The target is the archaeal nucleotidyl transferase AbiEii toxin of a type IV toxin-antitoxin system, or possibly one domain of it: MEREELLAEKVRAVLTRNRARDVYDLWFLLKKGTKFDFDLVNEKLKYYTRVFEKEVFMERIKRTGEYWESELKPLVIGRLPRFELVYNDVKAVLKDLI

The starting binder is a 118-residue nanobody (VHH): QVQLQESGGGLVQAGGSLRLSCAASGSISSIETMGWYRQAPGKEREFVAAITSGGKINYADSVKGRFTISRDNAKNTVYLQMNSLKPEDTAVYYCAVGDRYRPDEQYWGQGTQVTVSS

Predicted structure:
Amino acid sequence: MEREELLAEKVRAVLTRNRARDVYDLWFLLKKGTKFDFDLVNEKLKYYTRVFEKEVFMERIKRTGEYWESELKPLVIGRLPRFELVYNDVKAVLKDLI
Amino acid sequence: QVQLQESGGGLVQAGGSLRLSCAASGSISSIETMGWYRQAPGKEREFVAAITSGGKINYADSVKGRFTISRDNAKNTVYLQMNSLKPEDTAVYYCAVGDRYRPDEQYWGQGTQVTVSS
């Protein structure tokens, strides 16, 4: 529950602001096995005049590639994954979902 | 800039129906989500319903089964059909629009009064 709520909050953050850190955090939670909860995502989106759509979500993630290294390199301890890896990992998880 | 014009509010007896409309104009090509919020006196504004350009819909639990949101993309207009109205539905109803490209931008109408008498 706690991890799933945190993932839903990162989905909301990606859709209501555009920060590479939110995408990194979301990807990290997915790598740890956290599952999407889209009912919870839509509950959080009520305050922003948004409803979750996979295509819009992936478009927002794609936009962070432009500043991936500049924003994240000073914040991430250790090796920063390439944006393309992160993008494709998220896309693969969503492929068979809504 | 997007301008929103609500209409259709009024006074109605409990059990009755009203249909709200909200027409968007201006920079409308970036509109993704259209929706309705309401605010009763002394209360915080609350979500009612929203619909995306692709037809995905979300309703507040308090209105499910009684209210229907729909959208006419050719007219850039969103509608709220409100059936089985209760005094608790009395509020100013605001149209809202979310931008596809600017995730932090929302546009709001001026509101239309709905009053449900017992």

The site centers on the target loop from T49 to E53 and its flanking helices. Binder T33 in CDR1 lies against target T49 and R50, while CDR2 covers target V51 and E53. In the binder framework, Y37 hydrogen bonds to target K46 and T49, and F47 rests on target K46. CDR3 holds target R50 through backbone hydrogen bonds and extends to target T16, R17 and R60. Numbering is sequential along each chain and follows no antibody scheme. All structures and effects on binding are presumably reasonable estimates from structure prediction, and none is measured.

The first mutant, Q to R at position 106 in CDR3, underperforms the starting design, the initial reference, in silico. The glutamine lies against target Y48 and T49 and hydrogen bonds to T49. With arginine the binder cannot be placed reliably, so the cause is unclear.

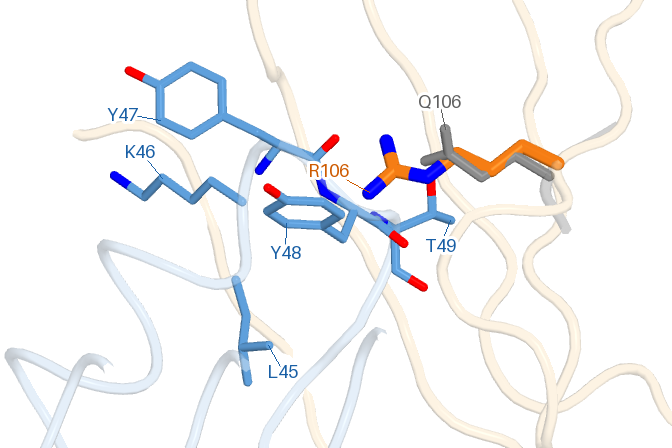
Q to R at position 106 is overlaid on the reference pose, with the old side chain gray, the new one orange and target residues, including Y48 and T49, blue. In every panel, a dashed line is a polar contact in that particular model; some don't hold up in repeat predictions, and the text doesn't count them.

Substituting G to V at position 98 in CDR3 is predicted to diminish binding. The glycine only grazes target T49 and R50, and the mutant has no dependable pose. A branched side chain may be hard to accommodate in this version of CDR3.

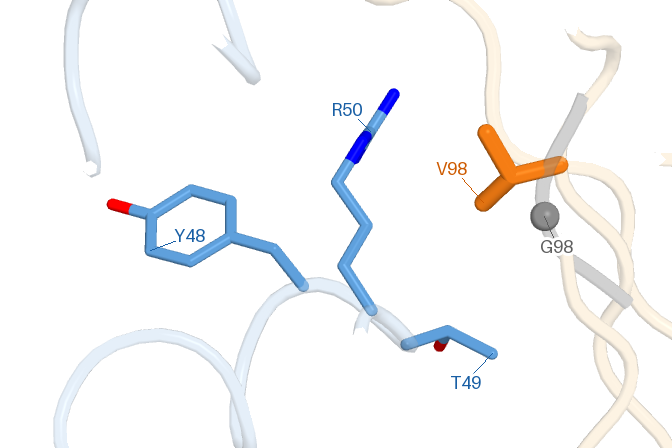
G to V at position 98 is shown with target Y48, T49 and R50.

With Q to F at position 106, the mutant underperforms the reference by a wide margin in silico. No convincing complex emerges. A phenyl ring cannot replace the side-chain hydrogen bond to target T49, which may matter more than any added hydrophobic surface.

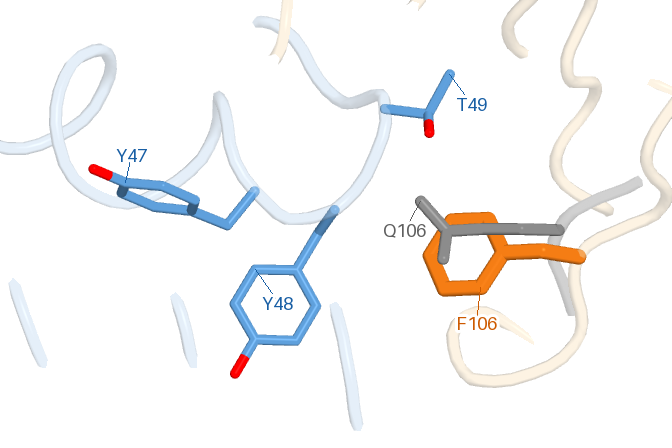
Q to F at position 106 appears beside target Y47, Y48 and T49.

The substitution K to R at position 56 in CDR2 is predicted to diminish binding. The lysine rests against target E53, whereas the arginine mutant has an uncertain placement. Because the charge is conserved, the broader guanidinium group is a possible cause.

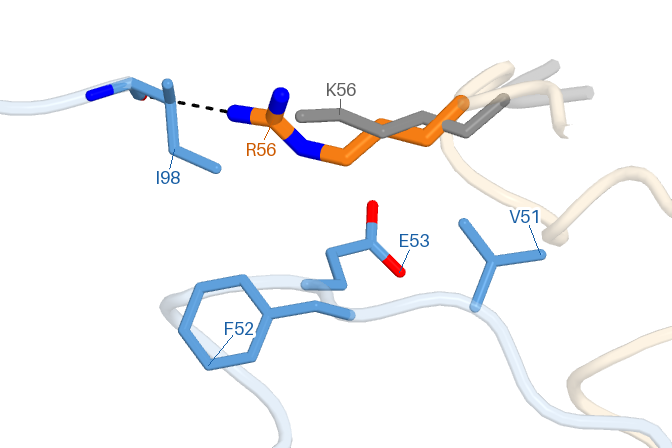
K to R at position 56 is drawn with target V51, F52 and E53.

Changing G to S at position 35 in CDR1 sharply diminishes predicted binding. The glycine sits at the edge of contact with target T49, and the mutant finds no settled pose. There may be too little room here for even a small side chain.

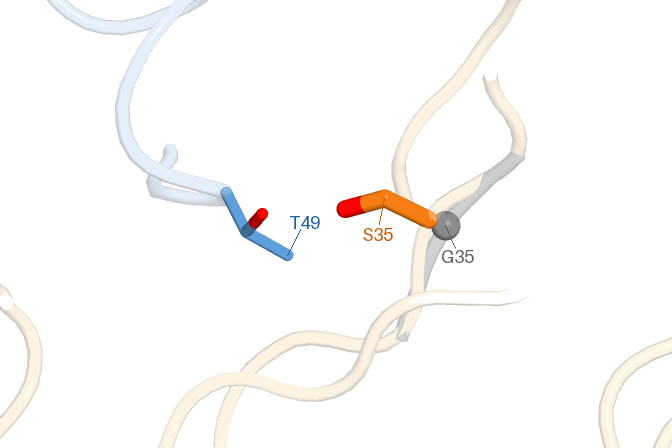
G to S at position 35 is overlaid on the reference pose near target T49.

The mutant with I to V at position 31 in CDR1 outperforms the reference in silico and replaces it. Neither residue contacts the target consistently. Elsewhere, binder R100 loses its salt bridge to target E59, and binder Q106 no longer packs against target T49. These losses do not explain the gain.

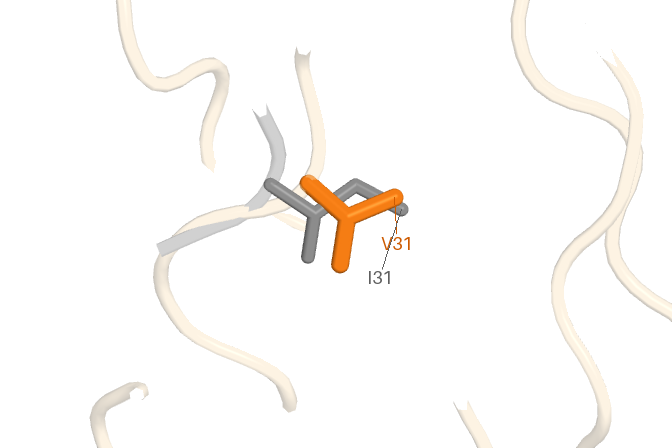
I to V at position 31 is shown, with no target residue near enough to draw.

Substituting G to R at position 54 in CDR2 is predicted to boost binding, and this mutant becomes the reference. Where glycine hardly reaches target E53, arginine lies against it and forms a salt bridge. A long, positive side chain plausibly suits this acidic part of the site. Binder Q106 also gains a hydrogen bond to the backbone of target Y47.

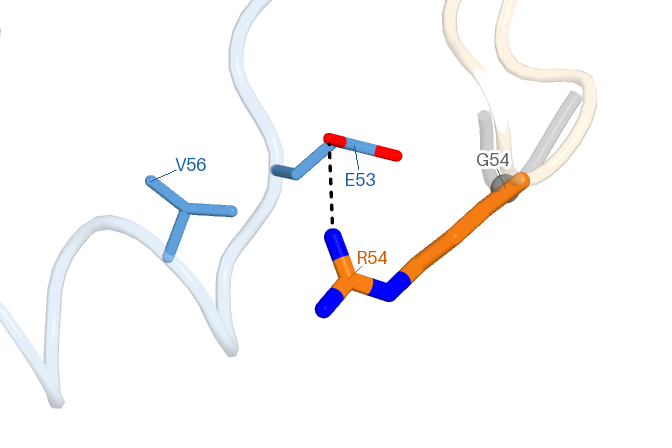
G to R at position 54 appears with target E53 and V56.

The next mutant combines I to Y at position 57, R to D at position 100, Y to L at position 101 and Q to R at position 106. It outperforms the reference in silico, and all four substitutions are carried forward. Binder positions 100 and 101, which lack stable contacts in the outgoing reference, now engage the target. Binder D100 makes a salt bridge and a backbone hydrogen bond with target R50, although it lies near the like-charged target E53. Binder L101 packs against target E59 and R63, with a backbone hydrogen bond to the latter.

Binder R106 retains glutamine's packing against target Y48 and its hydrogen bonds to the Y47 backbone and T49 side chain, while position 57 stays marginal. Elsewhere, binder Y59 gains a backbone hydrogen bond to target K46, binder P103 reaches target N18, and binder E32 is no longer close to target E53. Binder K56 and N58 lose their packing against target V51. The new CDR3 contacts are a plausible source of the gain, but no substitution is isolated. Since R106 is unfavorable alone in the starting design, it is either context dependent or offset by its partners.

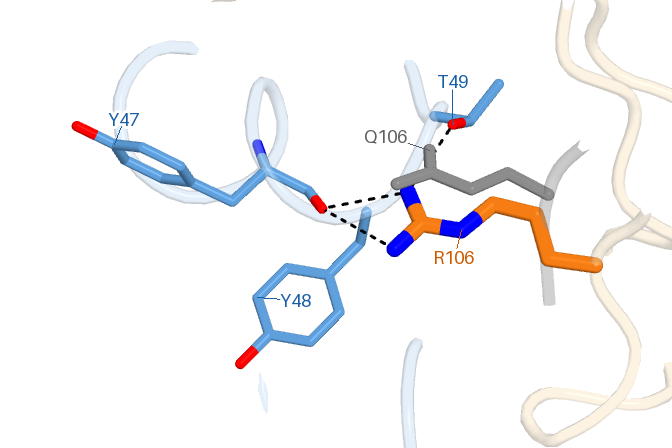
Q to R at position 106 is shown with target Y47, Y48 and T49.

Against this reference, P to V at position 103 in CDR3 is predicted to diminish binding greatly. The proline nestles against target T16, R17, N18 and R60, and the valine mutant cannot be positioned with confidence. Proline restricts the backbone, and this version of the loop may depend on that restraint.

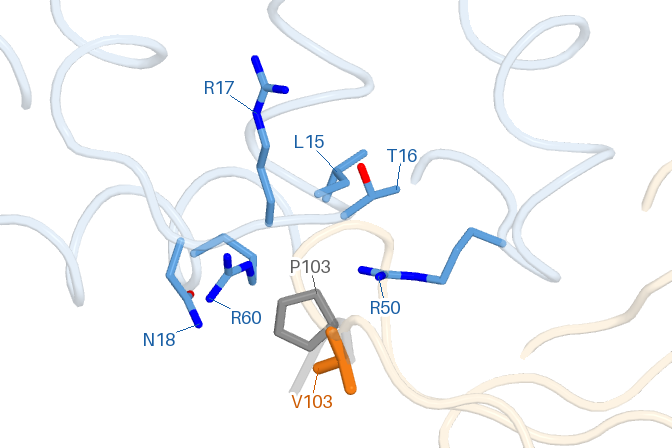
P to V at position 103 is overlaid on the reference pose by target T16, R17, N18 and R60.

The mutant with R to V at position 106 underperforms severely in silico and has no reliable pose. Arginine hydrogen bonds to target T49 and the backbone of target Y47. Valine is short and nonpolar, so this result, like that for phenylalanine, suggests a need for a hydrogen-bonding side chain.

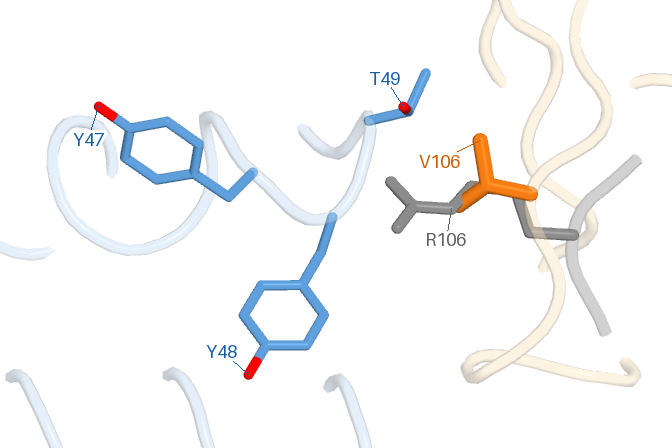
R to V at position 106 is drawn beside target Y47, Y48 and T49.

Changing N to A at position 58 in CDR2 strongly diminishes predicted binding. The asparagine only skims target N42, K46 and V51, yet without it the complex is poorly defined. Such light contacts do not account for the size of the effect.

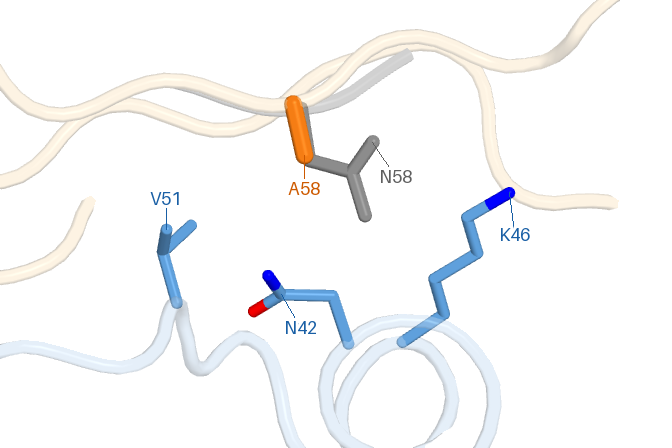
N to A at position 58 appears with target N42, K46 and V51.

With G to R at position 35, the mutant underperforms the reference by far in silico. No credible pose results. Serine and arginine differ widely in size and charge but fare alike, which supports the inference that the space beside target T49 suits glycine.

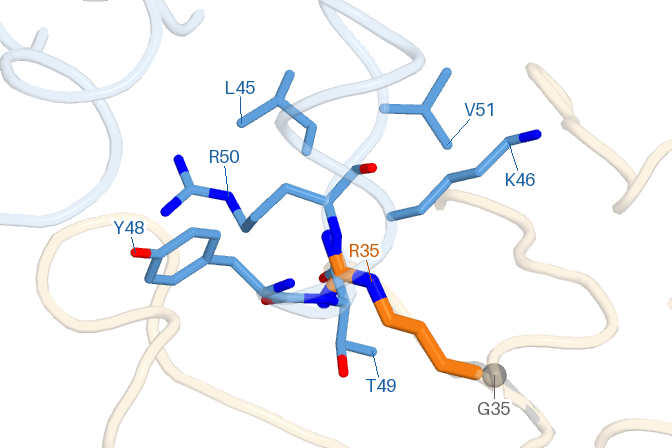
G to R at position 35 is overlaid on the reference pose near target Y48, T49 and R50.

A mutant combining G to D at position 35, A to L at position 50, Y to W at position 59 and R to I at position 106 is predicted to diminish binding greatly. In the reference, binder G35 and A50 lightly touch target T49 and V51, respectively, and binder Y59 makes a backbone hydrogen bond to target K46. The mutant's placement is unresolved. Losing the glycine and the hydrogen bonds of binder R106 could each be costly, but the four effects cannot be separated.

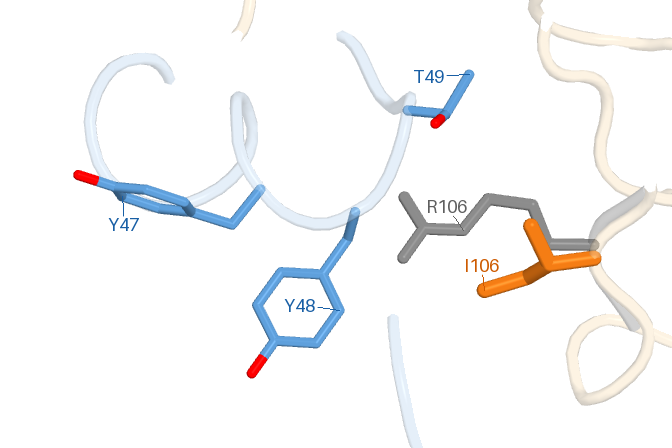
R to I at position 106 is overlaid on the reference pose with target Y47, Y48 and T49.

The mutant with D to S at position 104 in CDR3 underperforms heavily in silico. It yields no trustworthy pose, although the aspartate merely brushes target T16. The contacts leave this unexplained, and a role in shaping CDR3 is only a possibility.

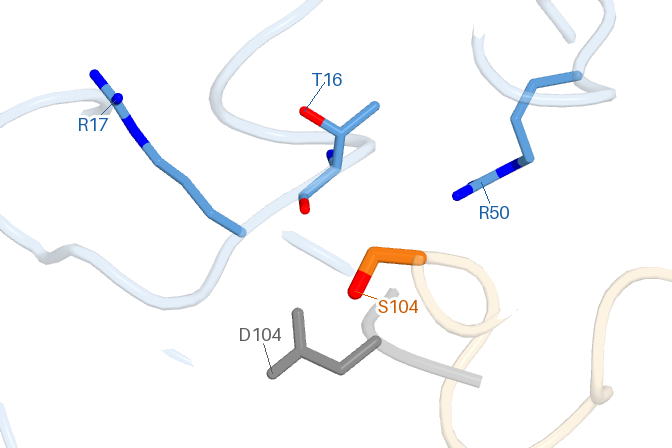
D to S at position 104 is shown with target T16, R17 and R50.

Together, M to S at position 34, T to N at position 52, Y to H at position 57 and P to Q at position 103 sharply diminish predicted binding. Binder N52 keeps the hydrogen bond to target E53 but lacks threonine's packing against target V51 and E53. Of proline's four target partners, binder Q103 retains only R17. Positions 34 and 57 remain peripheral. Binder D100 gains a backbone hydrogen bond to target R60, but binder K56 stops packing against target E53 and binder Y59 loses its bond to target K46. Thinner packing may explain the result, though no single substitution can be blamed.

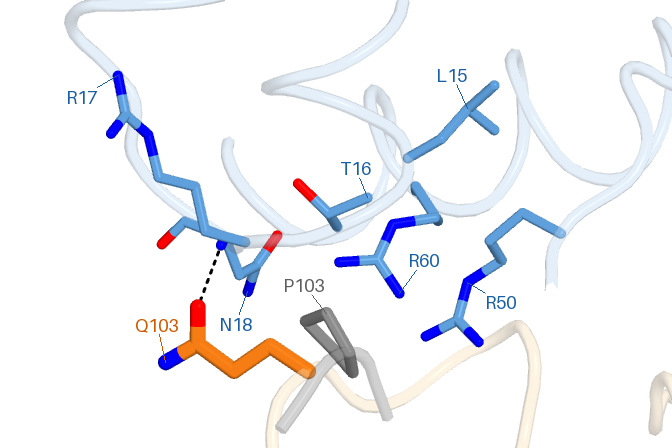
P to Q at position 103 is drawn with target T16, R17, N18 and R60.

The next mutant carries E to N at position 32, Y to I at position 57, G to V at position 98 and P to V at position 103. It is predicted to boost binding and becomes the reference. Binder V98 packs against target T49 and R50, where glycine has no lasting contact. Binder V103 keeps proline's packing against target T16, R17 and N18, but not R60. Position 32 stays out of steady contact, and the restored isoleucine at position 57 only grazes target V51. Binder K56 and N58 regain their packing against target V51, and binder D100 now meets target V56.

Each valine is unfavorable alone in an earlier reference. They may accommodate one another within CDR3, or depend on other substitutions now present, and this mutant does not distinguish between those explanations.

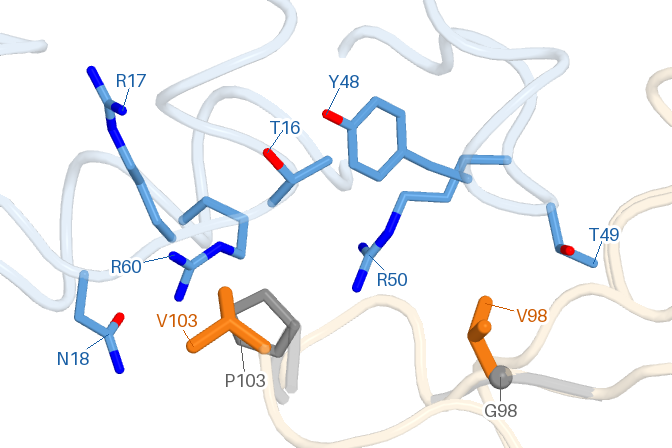
P to V at position 103 and G to V at position 98 appear with target T16, R17, N18, T49 and R50.

Substituting D to R at position 100 gives a mutant that greatly underperforms in silico. The aspartate makes a backbone hydrogen bond to target R50 and lies against target V56, whereas the mutant has no well-defined pose. Arginine would remove the like-charge pairing with target E53, but it probably brings unwelcome bulk and positive charge near target R50.

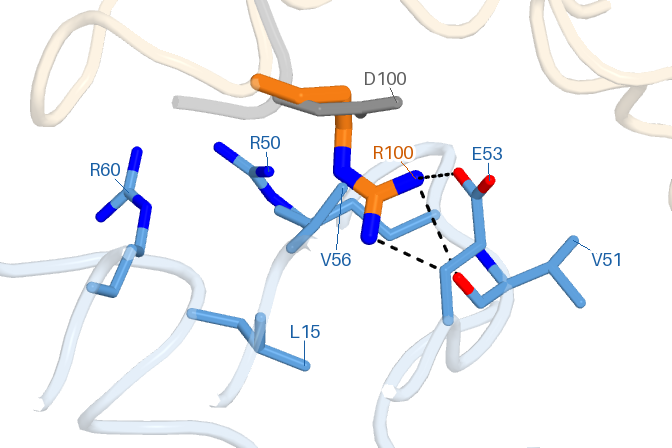
D to R at position 100 is shown with target R50, E53, V56 and R60.

The substitution D to E at position 100 is predicted to diminish binding. Glutamate preserves the backbone hydrogen bond to target R50 and the packing against target V56, and it adds a salt bridge to R50 that this reference lacks. However, binder D99 loses its backbone hydrogen bond to target R50, and binder L101 loses its packing against target V56 and E59. The extra methylene may shift the loop at a cost that exceeds the value of the salt bridge.

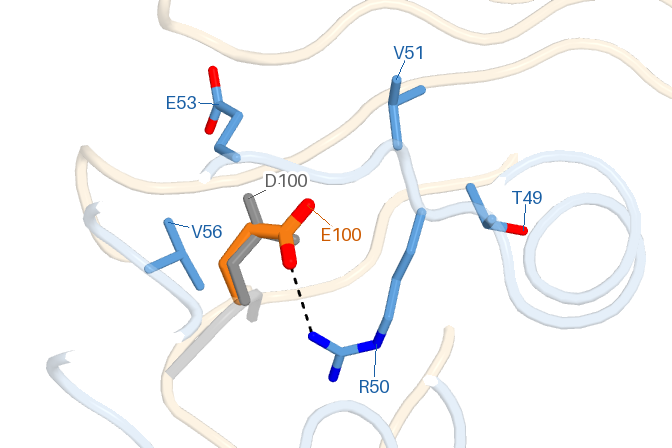
D to E at position 100 is drawn beside target R50, E53 and V56.

With M to D at position 34, D to K at position 99, D to E at position 100 and V to H at position 103, the mutant underperforms by a large margin in silico. It cannot be placed reliably. Binder M34 scarcely meets target T49, but the other three substitutions alter residues that hold target R50 or cover target T16 to N18. Disruption of CDR3 is plausible, although the individual contributions are unknown.

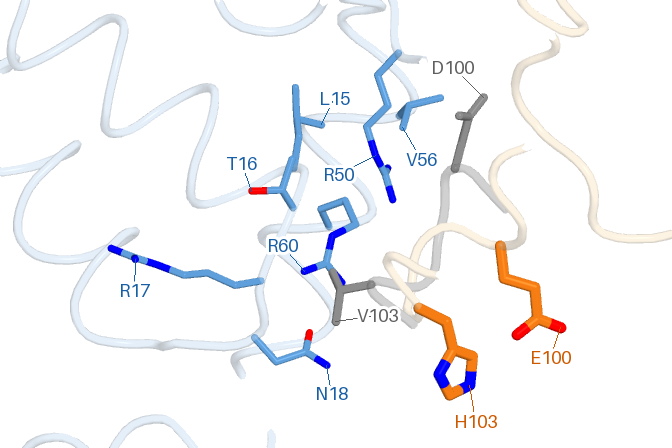
D to E at position 100 and V to H at position 103 are overlaid on the reference pose with target T16, R17, N18, R50 and V56.

The best design overall is the reference that carries both CDR3 valines: QVQLQESGGGLVQAGGSLRLSCAASGSISSVNTMGWYRQAPGKEREFVAAITSRGKINYADSVKGRFTISRDNAKNTVYLQMNSLKPEDTAVYYCAVVDDLRVDERYWGQGTQVTVSS

It far outperforms the starting design in silico, and its interface is predicted with confidence. It differs from the start by binder residues V31, N32, R54, V98, D100, L101, V103 and R106.

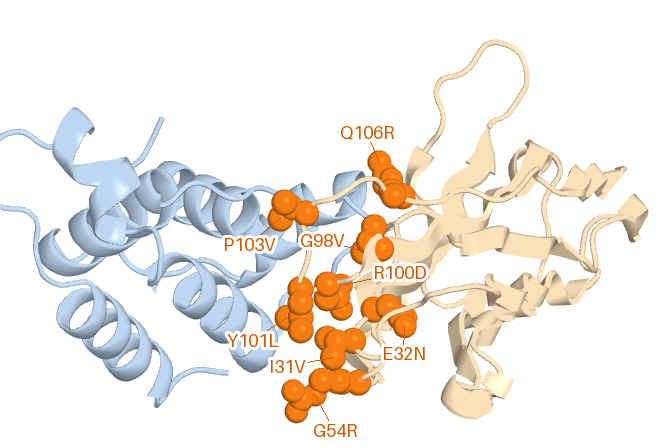
The whole final complex shows the target in pale blue, the binder in pale orange and the side chains that differ from the start as orange spheres.

The predictions favor a binder that surrounds the target loop from T49 to E53. Binder T33 and V98 pack against target T49 and R50, while D99, D100 and R102 of the binder hold R50 through backbone hydrogen bonds. Aspartate is preferred at position 100 over glutamate or arginine. Nonpolar side chains extend the interface, with binder L101 against target V56, E59 and R63, and proline or valine at position 103, depending on the surrounding sequence, against target T16 to N18. Position 106 favors a long hydrogen-bond donor, glutamine or arginine according to context, for target Y47 to T49.

Outside CDR3, the favored binder keeps the framework aromatics Y37 and F47 around target K46 and T49. In CDR2 it uses T52 and K56 against target V51 and E53, and N58 to bond with the backbone of target N42. Arginine at position 54 faces target E53 and E55, forming its final salt bridge with E55.

The predictions disfavor replacing glycine at position 35, placing a nonpolar residue at position 106, and removing binder N58 or D104, however light their contacts appear. Even substitutions that conserve charge at positions 56 and 100 diminish predicted binding. Substitutions in CDR3 are best judged in combination, since several that underperform alone belong to the most favored design.